# Shaping a minibinder against plant LSm1

A tryptophan sat on one of the target's strands, with leucines, methionines and basic side chains around it. The target was U6 snRNA-associated Sm-like protein LSm1 from flowering plants, and the binder was a helical protein of 66 residues. Every structure and binding outcome here came from a model's prediction, and nothing was measured in an assay.

Target: MNQKKIKSQPINYKEKILVWLRDGRKIIGTLRSFDHFDNVVVEGACERIIVDHYFSDIPFGLYVIRGENIMLMGELKTQELPNYMVRVSVQEIKDAKKTEIETLDLKETMRKRMEFLDCLD

Starting binder: MTLEEFKAEYERLLEVAKNEGPGGYYEAQNFLINFLANPPGDSEEEIMEMAEEIRRLVAEKIKELQ

This is the structural model for those sequences.
Amino acid sequence: MNQKKIKSQPINYKEKILVWLRDGRKIIGTLRSFDHFDNVVVEGACERIIVDHYFSDIPFGLYVIRGENIMLMGELKTQELPNYMVRVSVQEIKDAKKTEIETLDLKETMRKRMEFLDCLD
Amino acid sequence: MTLEEFKAEYERLLEVAKNEGPGGYYEAQNFLINFLANPPGDSEEEIMEMAEEIRRLVAEKIKELQ
Repeated sequence: MNQKKIKSQPINYKEKILVWLRDGRKIIGTLRSFDHFDNVVVEGACERIIVDHYFSDIPFGLYVIRGENIMLMGELKTQELPNYMVRVSVQEIKDAKKTEIETLDLKETMRKRMEFLDCLD
Repeated sequence: MTLEEFKAEYERLLEVAKNEGPGGYYEAQNFLINFLANPPGDSEEEIMEMAEEIRRLVAEKIKELQ
């Protein structure tokens, strides 16, 4: 009873939601239904992939999400992205995502190096 | 929003939630969700840890009510 109020309170049917999956995917769409097993049906569903200022929304249509795969879900205040965001193809966003991972590793290495240099002062 | 500002706001929402029932964590959940929808940086793994923390805290609150 109270657990449902905490996780999905007060997500109205027909509200835009984001479902963050355990594998890291972000599914955006309109909440259509859910059941006792926390399975969620999302209408007009898409996977949103964002890398820096690039994005792609990959449509799935009606999508059933098993409750066991949900990390977090909630109401999405806005679907619109800032005007500086650039839509790219699915392949382009996949390539950008790979580059993002490599760049994050480099940035983390540089950040640790910067912290080390500060400690020498 | 900087990562430190994000962490501070999350901790603030979590502190507010501690004095409420299980529903008190709703604001923190939506904060994390909308952060993911408008990504400010490279903190996604840390946000996953925060999400796991909220799930645990909610479960603990529900046990207290039983």

In the starting model, the binder's second helix lay along target L18 and L72 to K77, while its third helix covered target W20 and M71. Each step mutated the best design so far, called the reference, and was judged against it. Mutations always refer to the binder.

## 1. N34W

With N34W, predicted binding went down. Binder N34, in the second helix, had hydrogen-bonded to the backbone of target E75 and K77 while resting against L76 and K77. The tryptophan variant could not be placed on the target with confidence. A small amide can both donate and accept hydrogen bonds along an exposed backbone, and a bulky indole probably could not take over that job.

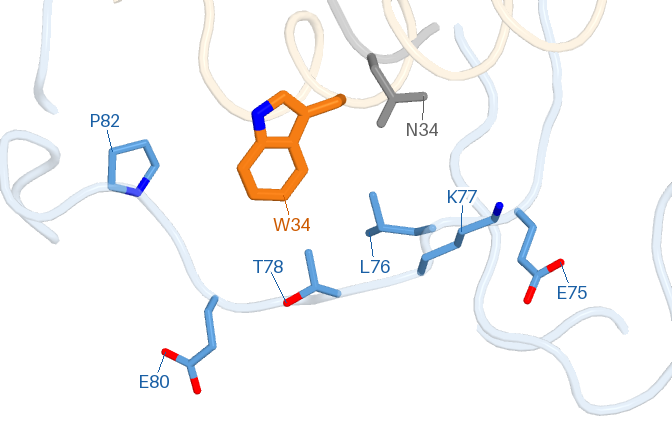
N34W beside target E75, L76, K77 and T78, with the old side chain gray, the new one orange and target residues blue. The close-ups each come from a single predicted structure, whose polar contacts are dashed; some don't hold up in repeat predictions, and the text doesn't count them.

## 2. N34V

Predicted affinity for N34V declined from the reference, again without a reliable bound structure. Valine is close to asparagine in size, so bulk alone was an unlikely explanation for both results. Its side chain cannot form hydrogen bonds, which suggested that the target backbone at E75 and K77 needed a suitable polar partner.

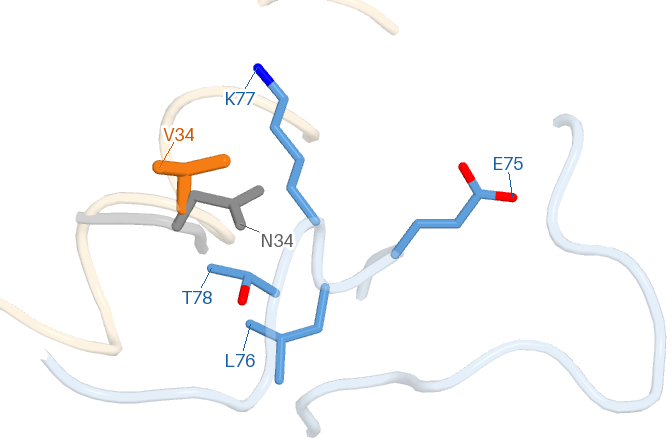
N34V, overlaid on the earlier design's pose, near target E75, L76, K77 and T78.

## 3. R55E

For the binder carrying R55E, the modelled association was less favorable than the reference's. Binder R55, in the third helix, sat near the similarly charged target R22, so an acid might have seemed a natural fit. But the arginine also lay against target M71 and hydrogen-bonded to the backbone of I70 and M71. Glutamate cannot donate such bonds, which may explain why the variant had no dependable placement.

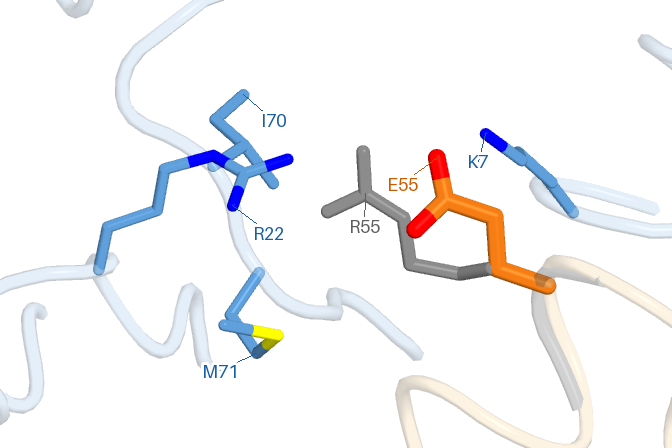
R55E, overlaid on the earlier design's pose, near target R22, I70 and M71.

## 4. I62S

I62S was predicted to be about indistinguishable from the reference and was not kept. Binder I62, late in the third helix, had only grazed target I6, and serine made no lasting contact. Elsewhere, binder N38 gained a hydrogen bond to target Y84. Position 62 seemed to contribute little to the interface.

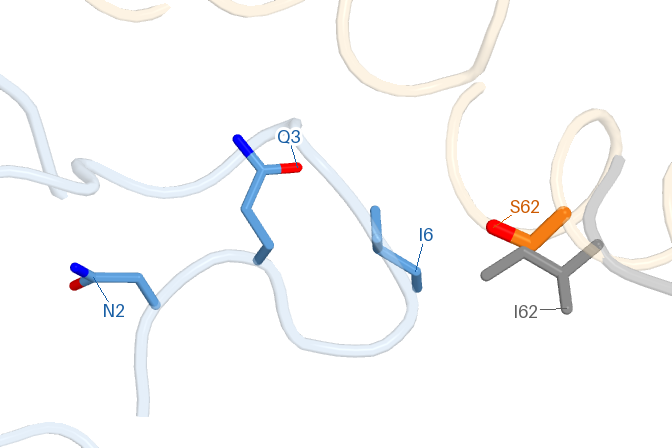
I62S with target N2, Q3 and I6.

## 5. I47W

Variant I47W had lower predicted affinity than the reference. Binder I47, in the third helix, had leaned on target W20, and the model found no convincing arrangement with tryptophan in its place. Two indoles can stack well, but binder L36, E44, M48 and A51 already surrounded W20, so there was probably too little room.

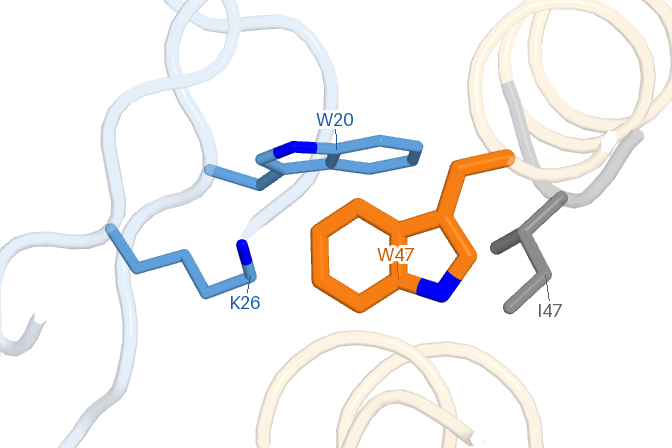
I47W, overlaid on the earlier design's pose, near target W20 and K26.

## 6. N38W

With N38W, predicted binding went up, and the variant became the reference. Binder N38, at the end of the second helix, had merely brushed target L81 and P82. Tryptophan settled against both and also reached R48, I50, F55 and M85. Binder L36 gained contact with target L18, and the backbone of binder A37 hydrogen-bonded to target R48. The broad ring appeared to fill a largely hydrophobic patch that asparagine had left unused.

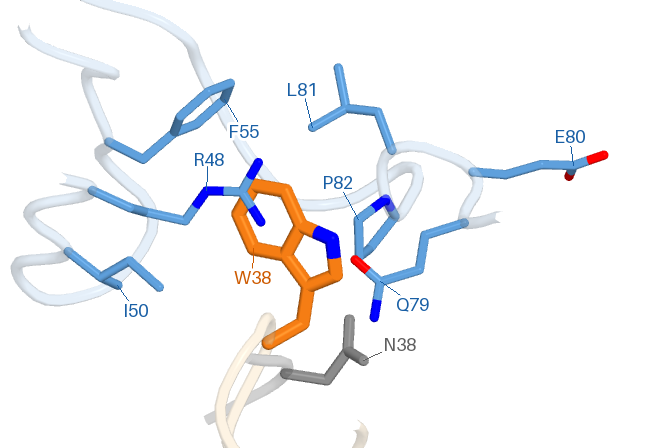
N38W among target R48, I50, F55, L81 and P82.

## 7. W38D

Predicted affinity for W38D fell below that of the new reference. Aspartate gave up the tryptophan's nonpolar contacts and made only a hydrogen bond to target Y84. The binder shifted, and its A37 lost the backbone bond to target R48. Even with that arginine nearby, a small acid seemed a poor substitute for a large hydrophobic surface, so W38 stayed.

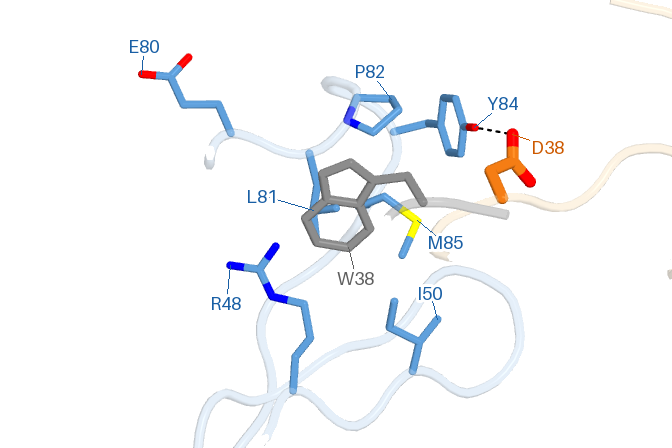
W38D with target R48, I50, L81, P82, Y84 and M85.

## 8. I33A

For the binder carrying I33A, the modelled association was favored over the reference, and the mutation was carried forward. Binder I33, in the second helix, had touched target L18, L72, M73 and G74, whereas alanine kept just L18 and G74. Binder N30 came to rest against target E75, while binder A51, E52 and R55 lost contacts with target M71.

These losses did not explain the improvement. One possibility was that isoleucine had been too large, and a methyl group let the helix sit more comfortably against the strand.

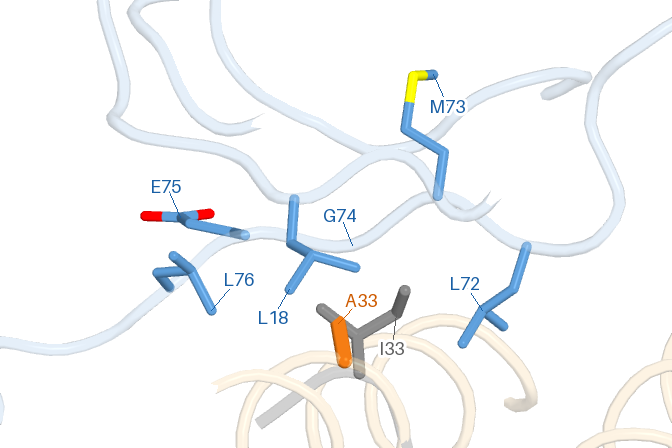
I33A facing target L18, L72, M73 and G74.

## 9. R55M

R55M was predicted to bind more loosely than the reference. Methionine removed the positive charge near target R22, but it also lost the hydrogen bond to the I70 backbone and made only glancing contact with M71. Binder A51 gained contact with target W20, and binder N34 lost a backbone bond to target Q79. Together with R55E, this suggested that arginine's hydrogen bonding outweighed any repulsion.

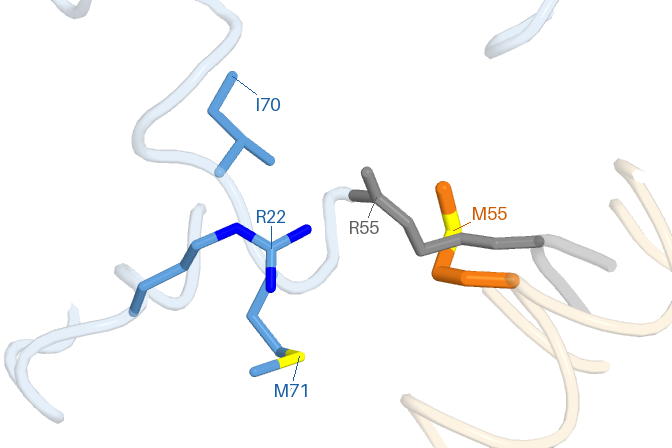
R55M near target R22, I70 and M71.

## 10. Y26M+N34E

Variant Y26M+N34E had similar predicted affinity to the reference, and neither mutation was kept. In the second helix, binder Y26 had touched target P10 and I11 and hydrogen-bonded to E75; methionine retained only P10. Binder E34 stayed against target L76, added T78, and bonded to the backbone of K77 and T78, losing the asparagine's bonds to E75 and Q79. Binder A37 gained target L76, while binder Q29 lost target L72.

Glutamate's continued grip on the backbone fitted the idea that position 34 needed a polar partner for it, though the two mutations' effects could not be separated.

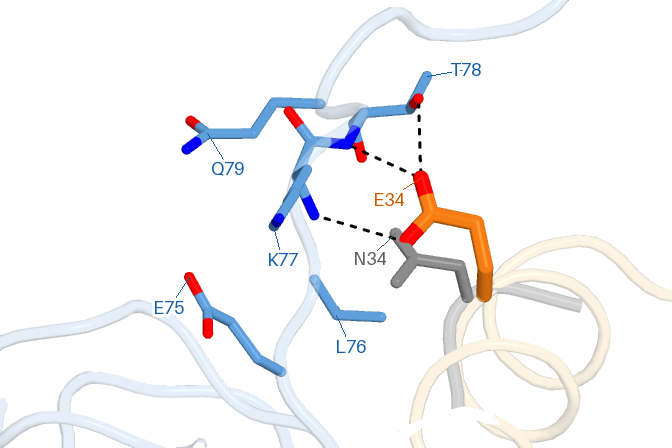
N34E, one of the paired mutations, beside target E75, L76, K77, T78 and Q79.

## 11. Q66E

With Q66E, predicted binding stayed put, and so did the reference. The binder's last residue had only skimmed target K4, and glutamate formed no stable contact, although binder E52 regained target M71. A charge on a probably mobile chain end seemed to offer little.

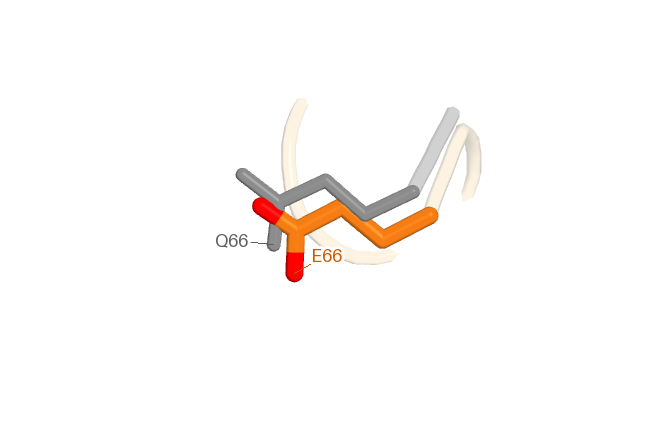
Q66E, with the old binder overlaid on the new pose and no target residue close enough to draw.

## 12. A33G

Predicted affinity for A33G dropped far below the reference's. Alanine had nestled against target L18 and G74, but glycine only grazed G74 and E75. Binder N30 lost its hydrogen bond and packing with target E75, and binder Y26 left target P10. New contacts from binder L36 to target L72, and from binder A51 and E52 to target M71, did not compensate.

Smaller was therefore not always better. Alanine's methyl probably filled the space well, while glycine left a gap and may also have loosened the helix.

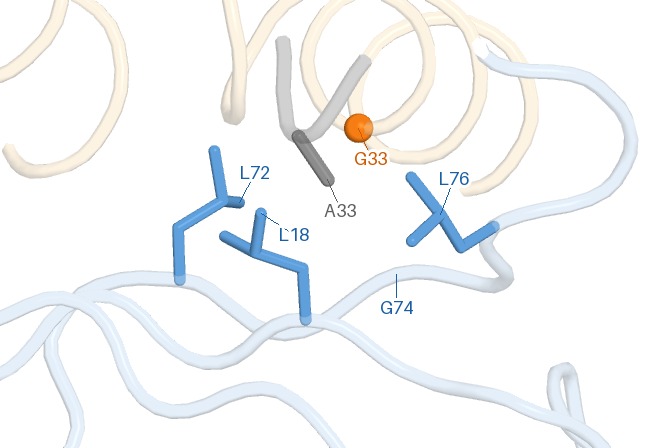
A33G facing target L18, L72, G74 and L76.

## 13. E44L

For the binder carrying E44L, the modelled association was weaker than the reference's. Binder E44, early in the third helix, had lain against target W20 and formed a salt bridge with K26. Leucine lost the bridge and scarcely reached W20, though binder A51 and R55 gained contact with target W20 and M71, respectively. Glutamate apparently suited this spot by offering methylene groups to the ring and a charge to the lysine.

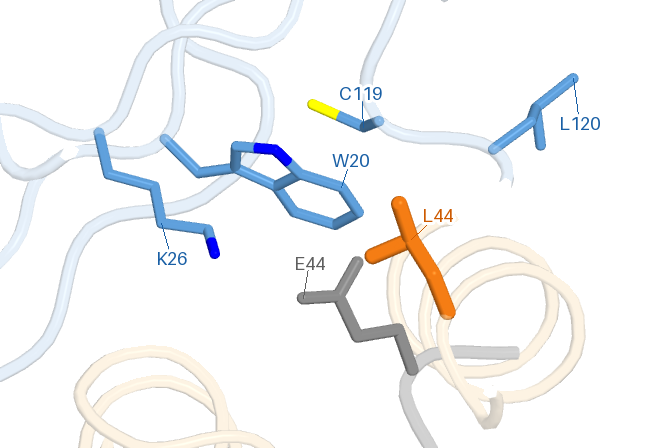
E44L with target W20 and K26.

## 14. L65Y

L65Y was predicted to bind much like the reference and was set aside. Neither leucine nor tyrosine, at the end of the third helix, engaged the target consistently, although binder E52 again picked up target M71. The added ring apparently had no surface to settle on.

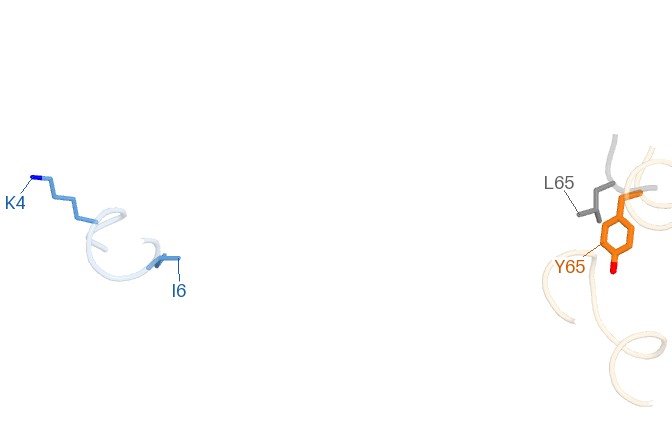
L65Y with target K4 and I6.

## 15. G23E

Variant G23E had higher predicted affinity and became the reference. Neither residue at this position, early in the second helix, held a contact with the target. Farther away, binder A51 regained target M71, and binder R55 recovered its hydrogen bond to the M71 backbone. The effect seemed indirect, perhaps because replacing a flexible glycine steadied the helix.

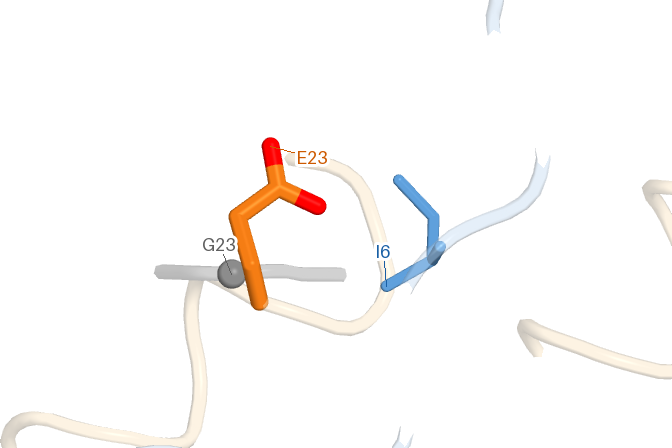
G23E with target I6.

## 16. P39S+P40N

With P39S+P40N, predicted binding rose, and the pair entered the reference. In the loop between the second and third helices, binder P39 had lightly touched target K26 and I50, and P40 had made no lasting contact. Now the backbone of S39 hydrogen-bonded to target K26 and N40 rested against target D52, while binder W38 lost target I50. Removing both prolines may have freed the loop to follow the target's surface, but neither mutation was tested alone.

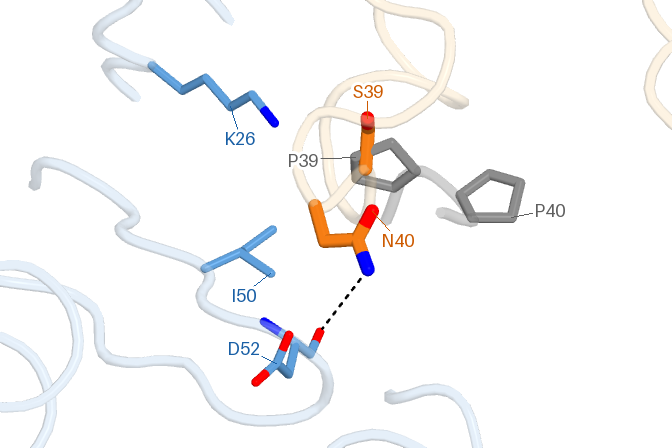
P39S+P40N near target K26, I50 and D52.

## 17. I47L

Predicted affinity for I47L showed no real departure from the reference, so isoleucine stayed. Leucine lay against target W20 just as isoleucine had. Binder W38 and S39 gained hydrogen bonds to target Q79 and K26, respectively, and binder A51 reached W20. However, binder E44 lost its salt bridge and binder R55 its bond to the target M71 backbone. Set beside I47W, this suggested room for a medium aliphatic side chain of either shape.

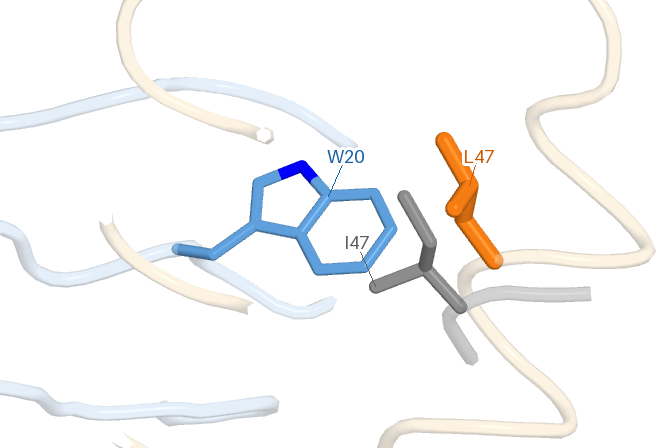
I47L beside target W20.

## 18. E23S

For the binder carrying E23S, the modelled association was on par with the reference, and E23 remained. Serine, like glutamate, made no persistent target contact, while binder E52 gained a salt bridge with target R22. The earlier benefit at position 23 therefore probably owed more to replacing glycine than to adding a negative charge.

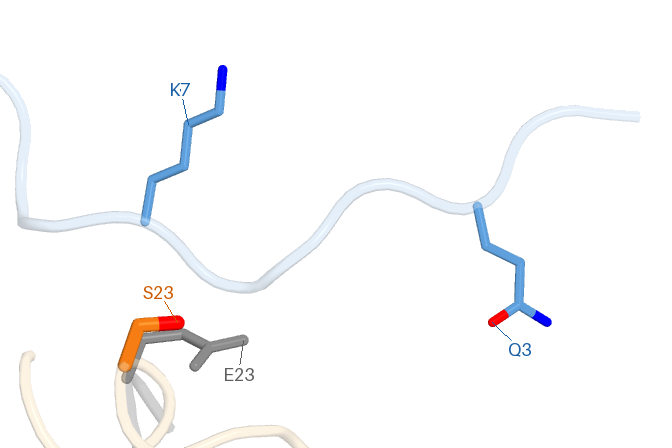
E23S with target Q3 and K7.

## What the target wants

The best design came from step 16 and carried G23E+I33A+N38W+P39S+P40N. It was predicted to bind far better than the start, with a confidently modelled interface.

Final binder: MTLEEFKAEYERLLEVAKNEGPEGYYEAQNFLANFLAWSNGDSEEEIMEMAEEIRRLVAEKIKELQ

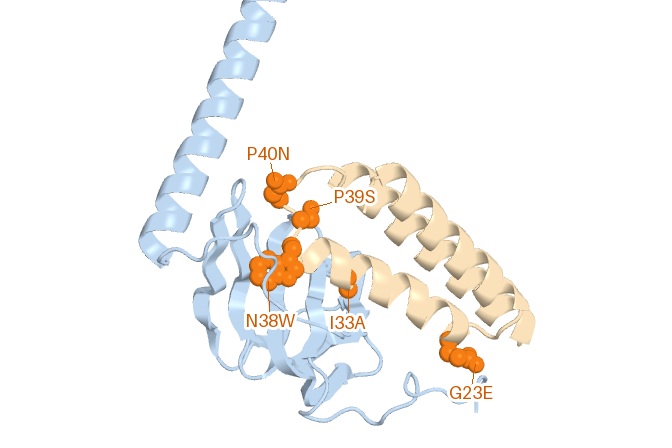
The whole final complex, with the target pale blue, the binder pale orange and side chains that differ from the start as orange spheres.

Along the binder's second helix, the predictions favored alanine at 33 against target L18 and G74, a polar residue such as asparagine at 34 for the backbone around target E75 and K77, and tryptophan at 38 against target R48, F55, L81, P82 and M85. They also favored glutamate over glycine at 23, with serine doing about as well, and serine and asparagine together in place of the loop prolines.

Along the third helix, they favored glutamate at 44 for target W20 and K26, isoleucine or leucine at 47 for W20, and arginine at 55 for the backbone of target I70 and M71. Binder Q29, N30, L32, L36, M48 and A51 completed the modelled interface but were never varied.

The predictions most strongly disfavored glycine at 33. They also went against tryptophan or valine at 34, aspartate at 38, leucine at 44, tryptophan at 47, and glutamate or methionine at 55. Mutations at 62, 65 and 66 made little predicted difference.